Antibody Fv variants against a Bacteroidota rhodanese-related sulfurtransferase

The target is a rhodanese-related sulfurtransferase from Bacteroidota: MEVIKWLENWYQLHCDGDWEHSYGVKIETIDNPGWNVKIHLADTSLENLHVEYSLLEISETDWYGYSIKNGMFNAAGDPTKLLFLIDLFKGIVEENK

The starting Fv, with heavy (HC) and light (LC) chains each numbered sequentially: VH: QVQLVQSGAEVKKPGASVKVSCKAFGYTFLFYDIHWVRQAPGQGLEWVGWINPFAGKTNYAQKFQGRVTMTRDTSISTAYMELSRLRSDDTAVYYCARDYIVSSENRTLAYWGQGTMVTVSS VL: DIQMTQSPSSVSASVGDRVTIACRASQSISSALNWYQQRPGKAPQLLIYAASNLRSGVPSRFSGSGSGTDFTLTINSLQPEDFATYYCQQGYSESLTFGGGTKLEIK

Computed backbone of the complex, before any changes:
């Protein structure tokens, strides 16, 4: 739950009356099965960060991958990875302050 | 604060193996690759390879292929490099270093361990 | 493997001088070039990443430039703590390579 509170606070910090009307956070299930986490980075400190997609896979049921392109953090992982993907985003934010 | 702490100096005979450890502090170990770089006395830096701690995937410099094995123990946030069939020109300081991002357009060694001296003498 | 050729191999300079160190890649590496400083008996320290970006806490007298194959590290108004060995490193490929180093010594 700690990382969910962190994401809430990160989102609130970027709500300036303008950003939240064009951008935001999207968390969805995907057909793999798994999770997808998309977070807009436009007008944030990470806006220009570029990370090519890489899949990291132990098995068909233990995997994740992400990219950062065109002002978008886009991550996916198996059904057990939701909090893991959010913690990954937190780590990237904290390393690039 | 990110910190990498390496095991102590080693003295080995030719033909032996050495295993150096690198314990990570201050960040999530699974998210960043660990590189190994060596430096012979009075010489430049030489990249040995990297390990991805999540999947255990490795990539070794061609020079070390077949002699180096990189592993990790995620329960103690520790990476290892083992070099076998040692010879005198393997005498060097061996550094671990953390990559900036697991995958990027520019692999960058932002944090370094203190180094481990490995001496190979007959 | 991408070869990194660094020049000069050594340079002798005085406090206050401007020094330029060159690094050439055997193929284009875009801007995937990093610079490190190593003081005697110490681990290397990242100075500049992606050709021109100073790491937080690095003095502004350090600058980097270049793209493609030709890169330059410049140190303006040398200070006593700048006498060290400098390395370039390409991060473009999955297999990293370093330049041979440039030792900067007090004249």
């Amino acid at each position: 739950m700690e990382v969910i509170k962190w994401l809430e606070n990160w989102y609130q910090l970027h709500c300036d009356g303008d950003w939240e009307h064009s951008y935001g956070v999207k968390i969805e299930t995907i057909d793999n099965p798994g999770w997808n986490v998309k977070i807009h980075l436009a007008d944030t400190s990470l806006e220009n960060l570029h990370v090519e997609y890489s899949l990291l896979e132990i098995s068909e049921t233990d995997w994740y991958g992400y990219s950062i392109k065109n002002g978008m953090f886009n991550a996916a992982g198996d059904p057990t990875k939701l909090l893991f993907l959010i913690d990954l985003f937190k780590g990237i934010v904290e390393e690039n302050k | 604060q990110v910190q990498l702490v390496q095991s102590g100096a080693e003295v080995k005979k030719p033909g032996a193996s050495v295993k150096v450890s690198c314990k990570a502090f201050g960040y999530t170990f699974l998210f960043y690759d660990i590189h190994w770089v060596r430096q012979a006395p009075g010489q430049g830096l030489e990249w040995v390879g990297w390990i991805n701690p999540f999947a255990g995937k490795t990539n070794y410099a061609q020079k070390f292929q077949g002699r180096v094995t990189m592993t990790r123990d995620t329960s103690i946030s520790t990476a290892y490099m083992e070099l076998s069939r040692l010879r005198s020109d393997d005498t060097a300081v061996y550094y671990c270093a953390r990559d900036y991002i697991v995958s990027s357009e520019n692999r960058t060694l932002a944090y370094w361990g203190q180094g481990t001296m490995v001496t190979v003498s007959s | 493997d991408i070869q990194m050729t660094q020049s000069p191999s050594s340079v002798s300079a005085s406090v206050g001088d401007r020094v330029t160190i060159a690094c050439r890649a055997s193929q284009s590496i875009s801007s995937a070039l990093n610079w490190y400083q190593q003081r005697p008996g110490k681990a290397p320290q990242l100075l500049i990443y992606a050709a021109s970006n100073l790491r937080s806490g690095v003095p502004s007298r350090f600058s980097g430039s270049g793209s493609g194959t030709d890169f330059t590290l410049t140190i303006n108004s040398l200070q006593p703590e700048d006498f060290a060995t400098y390395y370039c490193q390409q991060g473009y490929s999955e297999s990293l390579t370093f330049g041979g180093g440039t030792k900067l010594e007090i004249k």

All structures and binding outcomes here are computed predictions, not measurements.

The first trial is HC F31->D, in CDR-H1, where the phenylalanine rests against target F84, D87 and L88. The variant's affinity is estimated to be far lower than that of the starting design, its parent. No reliable pose emerges. Aspartate probably both removes hydrophobic packing and repels target D87.

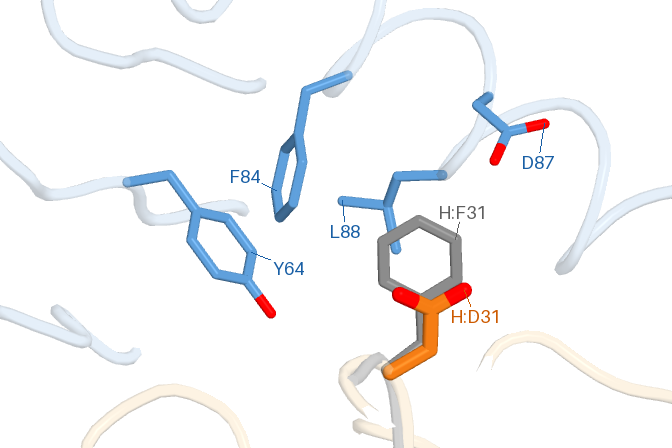
HC F31->D overlaid on the parent's pose, with the old side chain gray, the new one orange, and target Y64, F84, D87 and L88 blue. Throughout, dashed lines are the polar contacts of just the one model drawn; the text goes by what most predictions agree on, which may be fewer bonds.

HC F54->W changes a CDR-H2 ring that sits among target L56, I58, W63, Y64, K81 and F84. Taken alone, this swap is predicted to bind far less tightly than the parent. Its placement is uncertain, but the indole may be too bulky for this pocket.

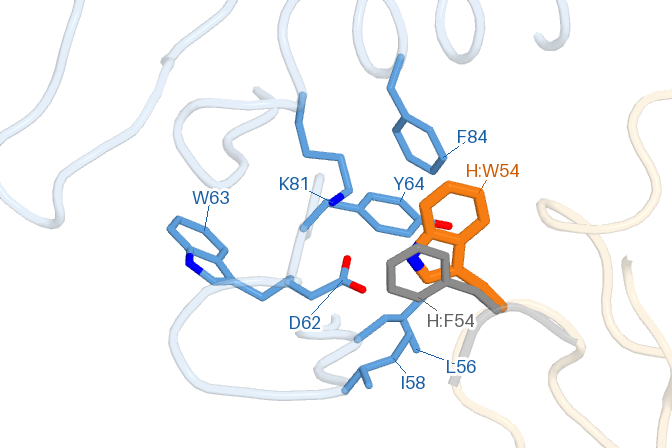
HC F54->W on the parent's pose, among target L56, W63, Y64 and F84.

HC N52->D, also in CDR-H2, replaces an asparagine touching target L56. Computed against the parent, the outcome is strongly negative for binding. The complex has no dependable geometry. Since size hardly changes, the likely problem is negative charge near a surface bearing target E57 and D62.

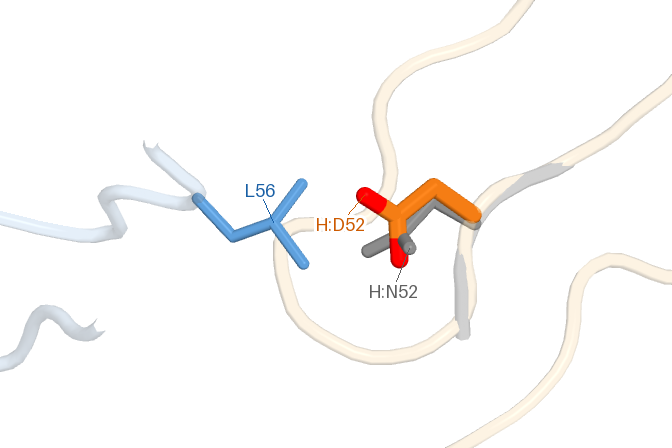
HC N52->D on the parent's pose, beside target L56.

HC S104->T/E105->N alters CDR-H3. The serine grazes target V51, while the glutamate packs against and hydrogen-bonds to target H50, near the like-charged E52. With both swaps, predicted binding comes out about equal to the parent's, and the parent stays. HC T104 now touches target H50 and bonds to its backbone, while HC N105 has no lasting contact. One H50 interaction seems to replace another.

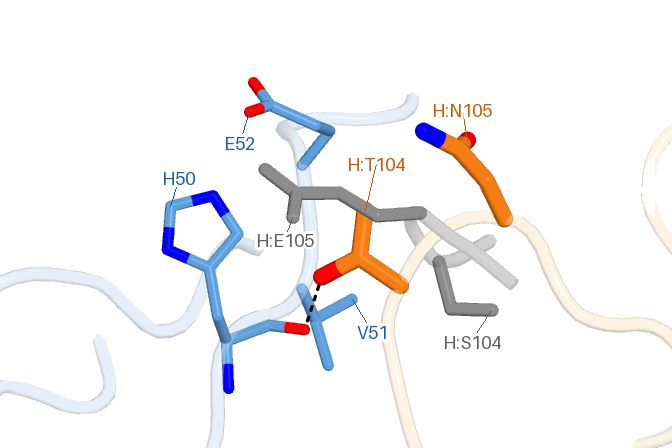
HC S104->T/E105->N beside target H50, V51 and E52.

HC F54->Y adds a hydroxyl to the ring lying among target L56, I58, W63, Y64, K81 and F84. With it in place, modelled binding is stronger, and this variant becomes the parent. Tyrosine keeps most of the packing and hydrogen-bonds to target D62, K81 and the W63 backbone, which probably explains the gain. Elsewhere, HC Y100 and I101 pick up contacts with target E95, while HC N52 leaves target L56.

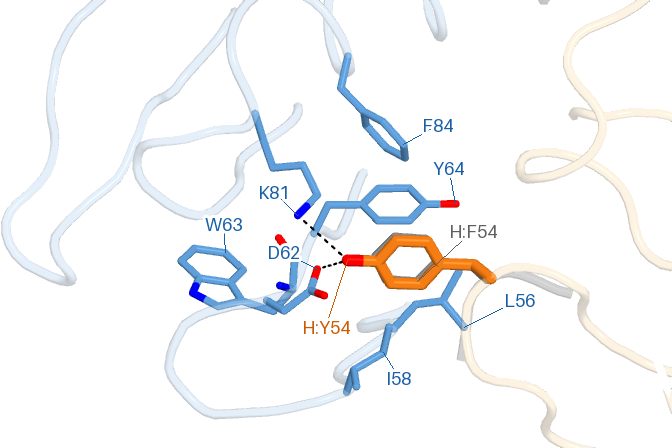
HC F54->Y among target D62, W63, Y64, K81 and F84.

HC R98->L/V102->I changes two CDR-H3 residues: an arginine salt-bridged to target E95, and a valine against target L49, V51 and I92. Set against the parent, its predicted binding is far inferior. No trustworthy pose results. Losing the salt bridge is a plausible cause, as is crowding by isoleucine, and the trial cannot separate them.

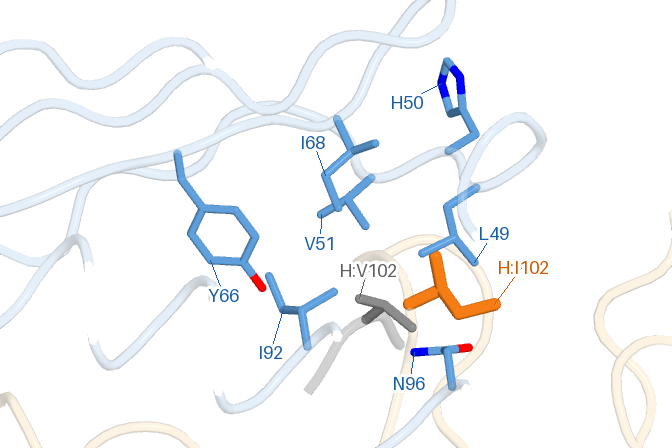
HC V102->I on the parent's pose, near target L49, V51 and I92.

HC Y54->N replaces the tyrosine that fills the pocket and bonds to target D62, W63 and K81. Affinity is estimated to be far below the parent's, with no clear pose. Asparagine can form hydrogen bonds, but is probably too short to reach these partners or replace the ring's packing.

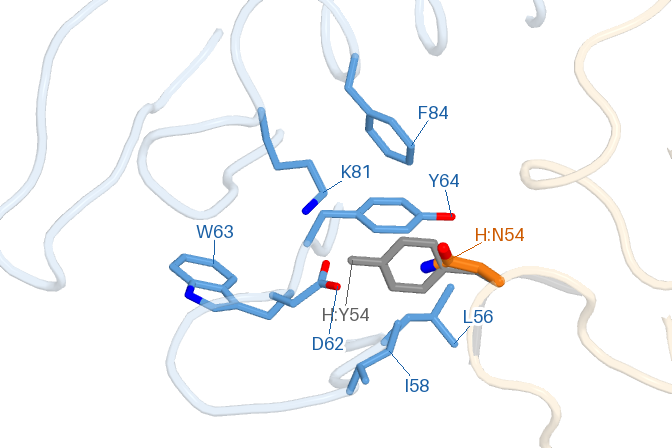
HC Y54->N on the parent's pose, near target D62, W63 and K81.

HC Y54->D puts an acid in place of the same ring, which lies against target L56, I58, Y64, K81 and F84. On its own, the swap is expected to bind much less tightly than the parent. The pose is unresolved. Aspartate likely leaves the hydrophobic walls uncovered and may repel target D62.

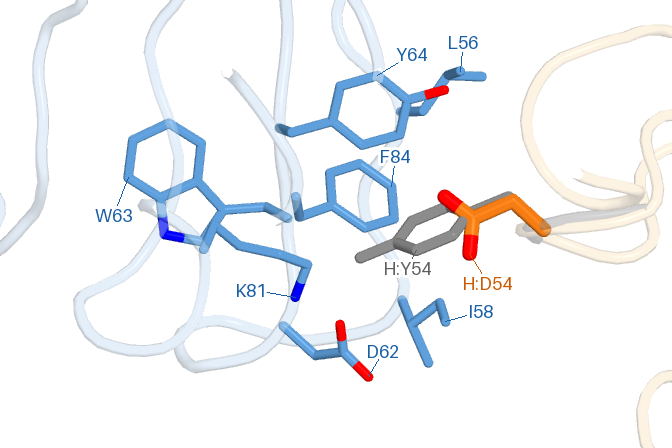
HC Y54->D on the parent's pose, near target I58, D62 and K81.

HC Y54->W/E105->N changes the pocket tyrosine and a glutamate that now only brushes target H50. The computed effect relative to the parent is strongly negative, and no convincing pose appears. Tryptophan is the likelier cause, since it fares badly alone, whereas HC N105 is tolerated alongside T104.

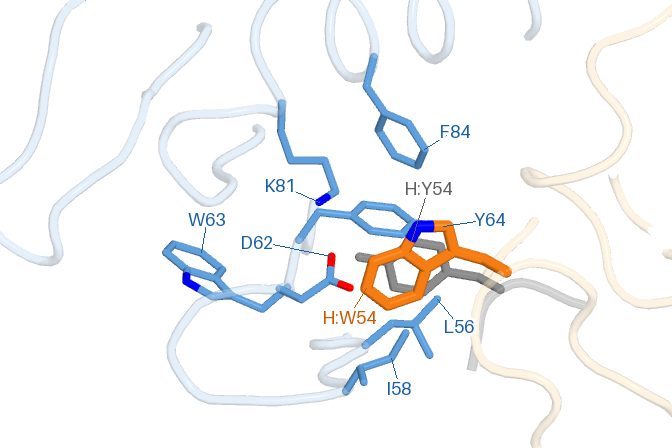
HC Y54->W among target L56, W63, Y64 and F84.

HC V102->P/E105->S replaces the valine against target L49, V51 and I92, and the glutamate skimming target H50. With this pair, predicted binding comes out stronger, making it the new parent. HC P102 packs against target Y66, L88 and I92 and bonds to Y66 through its backbone, taking over contacts from HC I101. HC S105 bonds to the target H50 backbone, and HC Y100 and Y111 gain hydrogen bonds to target E95. Proline may stiffen the loop in a useful shape, but neither swap is tested alone.

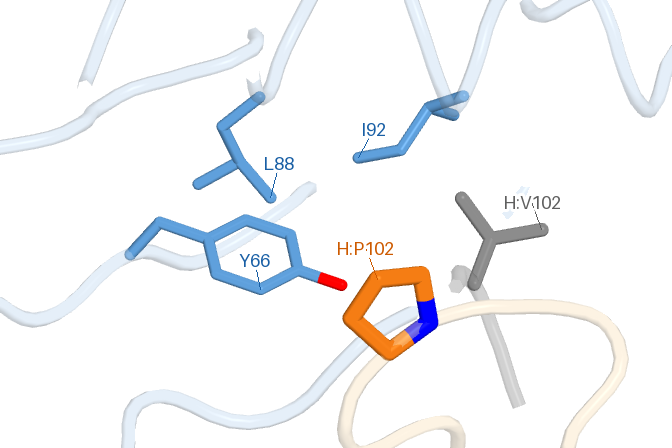
HC V102->P near target Y66, L88 and I92, with the old binder laid onto the new pose.

HC Y54->L/Y100->K replaces two tyrosines, one in the pocket and one lying against target E95 and bonding to its backbone. With both swaps in place, modelled binding is far weaker than the parent's. No pose is well supported. Leucine cannot supply the hydroxyl's bonds and lysine may pack poorly, though either swap could dominate.

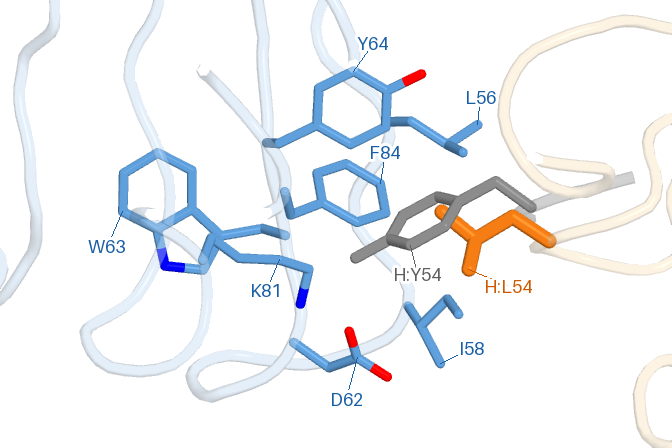
HC Y54->L among target I58, D62, Y64 and K81.

HC A55->K lengthens a CDR-H2 residue that scarcely reaches target I58. Compared with the parent, its predicted binding is inferior. The lysine lies against target L56, a contact that does not explain the loss. Holding a charge beside hydrophobic side chains may be costly.

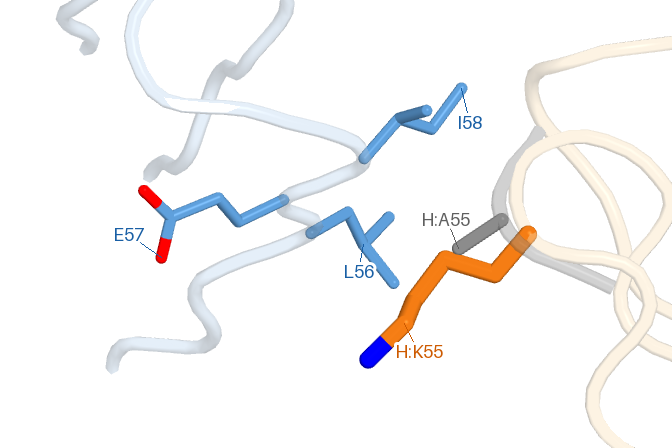
HC A55->K beside target L56, E57 and I58.

HC Y32->Q/Y54->R changes a CDR-H1 tyrosine lightly touching target G91, I92 and E95, along with the pocket tyrosine. Estimated affinity is far lower than the parent's, and the binder's position is uncertain. Arginine probably suits neither the hydrophobic walls nor target K81, but the glutamine may contribute too.

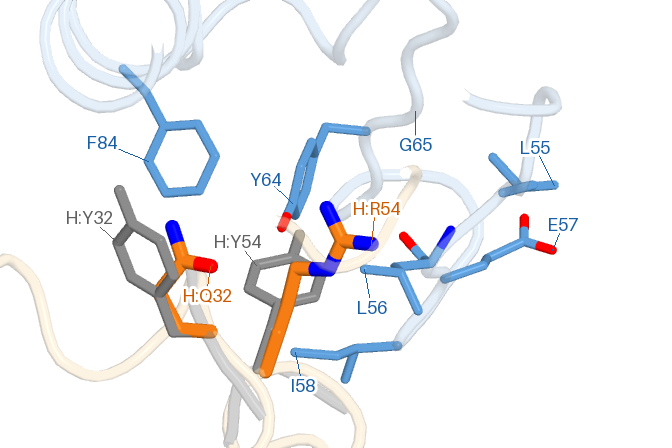
HC Y32->Q/Y54->R on the parent's pose, with target L56, I58, Y64 and F84.

HC Y100->N replaces the CDR-H3 ring that rests on target E95 and bonds to its backbone. By itself, this swap is predicted to bind less tightly than the parent. Asparagine holds no stable contact. HC Y32 gains packing against target E95, but HC P102 loses its bond to target Y66 and its packing against L88 and I92. The tyrosine may therefore help seat the loop.

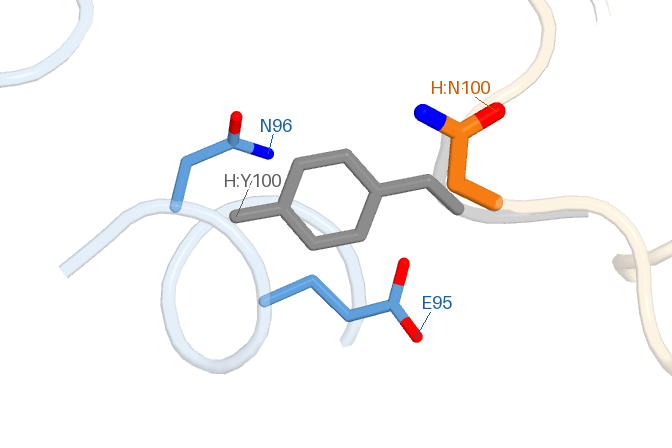
HC Y100->N beside target E95 and N96.

LC A32->V enlarges a CDR-L1 residue with no persistent target contact. Computed against the parent, the outcome is positive for binding, and the swap is kept. Valine makes no lasting contact either, so direct packing cannot explain the gain. HC Y100 acquires a hydrogen bond to target N96, suggesting an indirect effect on CDR-H3.

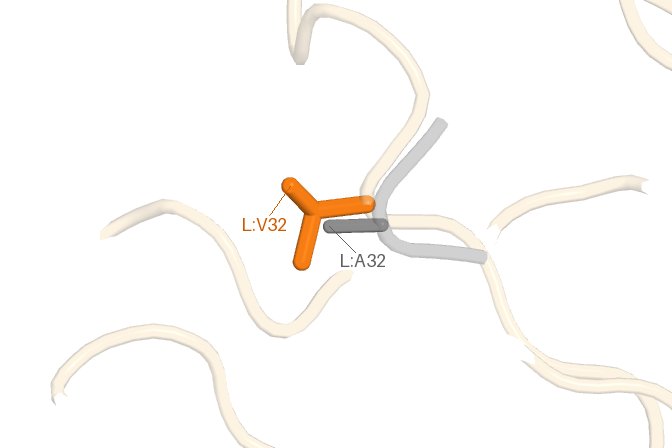
LC A32->V, with no target residue close enough to draw.

The best design overall carries HC F54->Y/V102->P/E105->S and LC A32->V. It has a confidently modelled interface and is predicted to bind far better than the start: VH: QVQLVQSGAEVKKPGASVKVSCKAFGYTFLFYDIHWVRQAPGQGLEWVGWINPYAGKTNYAQKFQGRVTMTRDTSISTAYMELSRLRSDDTAVYYCARDYIPSSSNRTLAYWGQGTMVTVSS VL: DIQMTQSPSSVSASVGDRVTIACRASQSISSVLNWYQQRPGKAPQLLIYAASNLRSGVPSRFSGSGSGTDFTLTINSLQPEDFATYYCQQGYSESLTFGGGTKLEIK

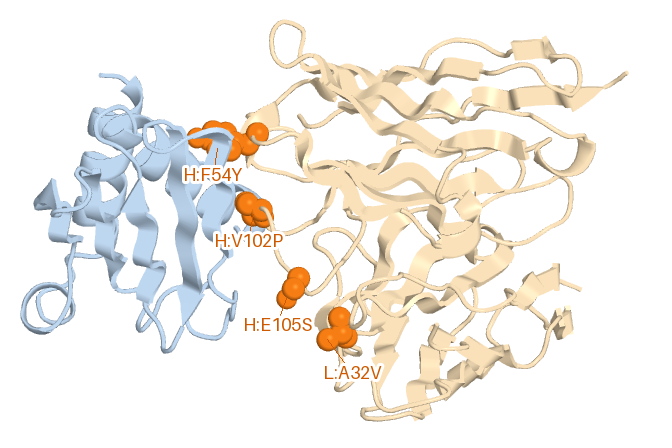
The final complex, with the target pale blue, the binder pale orange and side chains that differ from the start as orange spheres.

The predictions favor two aromatic anchors: HC F31 against target F84 and L88, and HC Y54, whose ring fills the pocket while its hydroxyl reaches target D62, W63 and K81. Beside them, neutral HC N52 touches target L56 and HC T28 bonds to target D87. In CDR-H3, the favored arrangement has positively charged HC R98 and the HC Y111 hydroxyl engaging target E95, and HC Y100 bonding to target N96. Nonpolar HC I101 and P102 cover target L49, Y66, L88 and I92, with the proline supported only in combination with HC S105. Valine is preferred to alanine at LC 32.

The predictions disfavor aspartate at HC 31, 52 or 54, tryptophan or asparagine at HC 54, lysine at HC 55 and asparagine at HC 100. Leucine or arginine at HC 54 and removal of HC R98 also look risky, though that evidence comes only from paired swaps.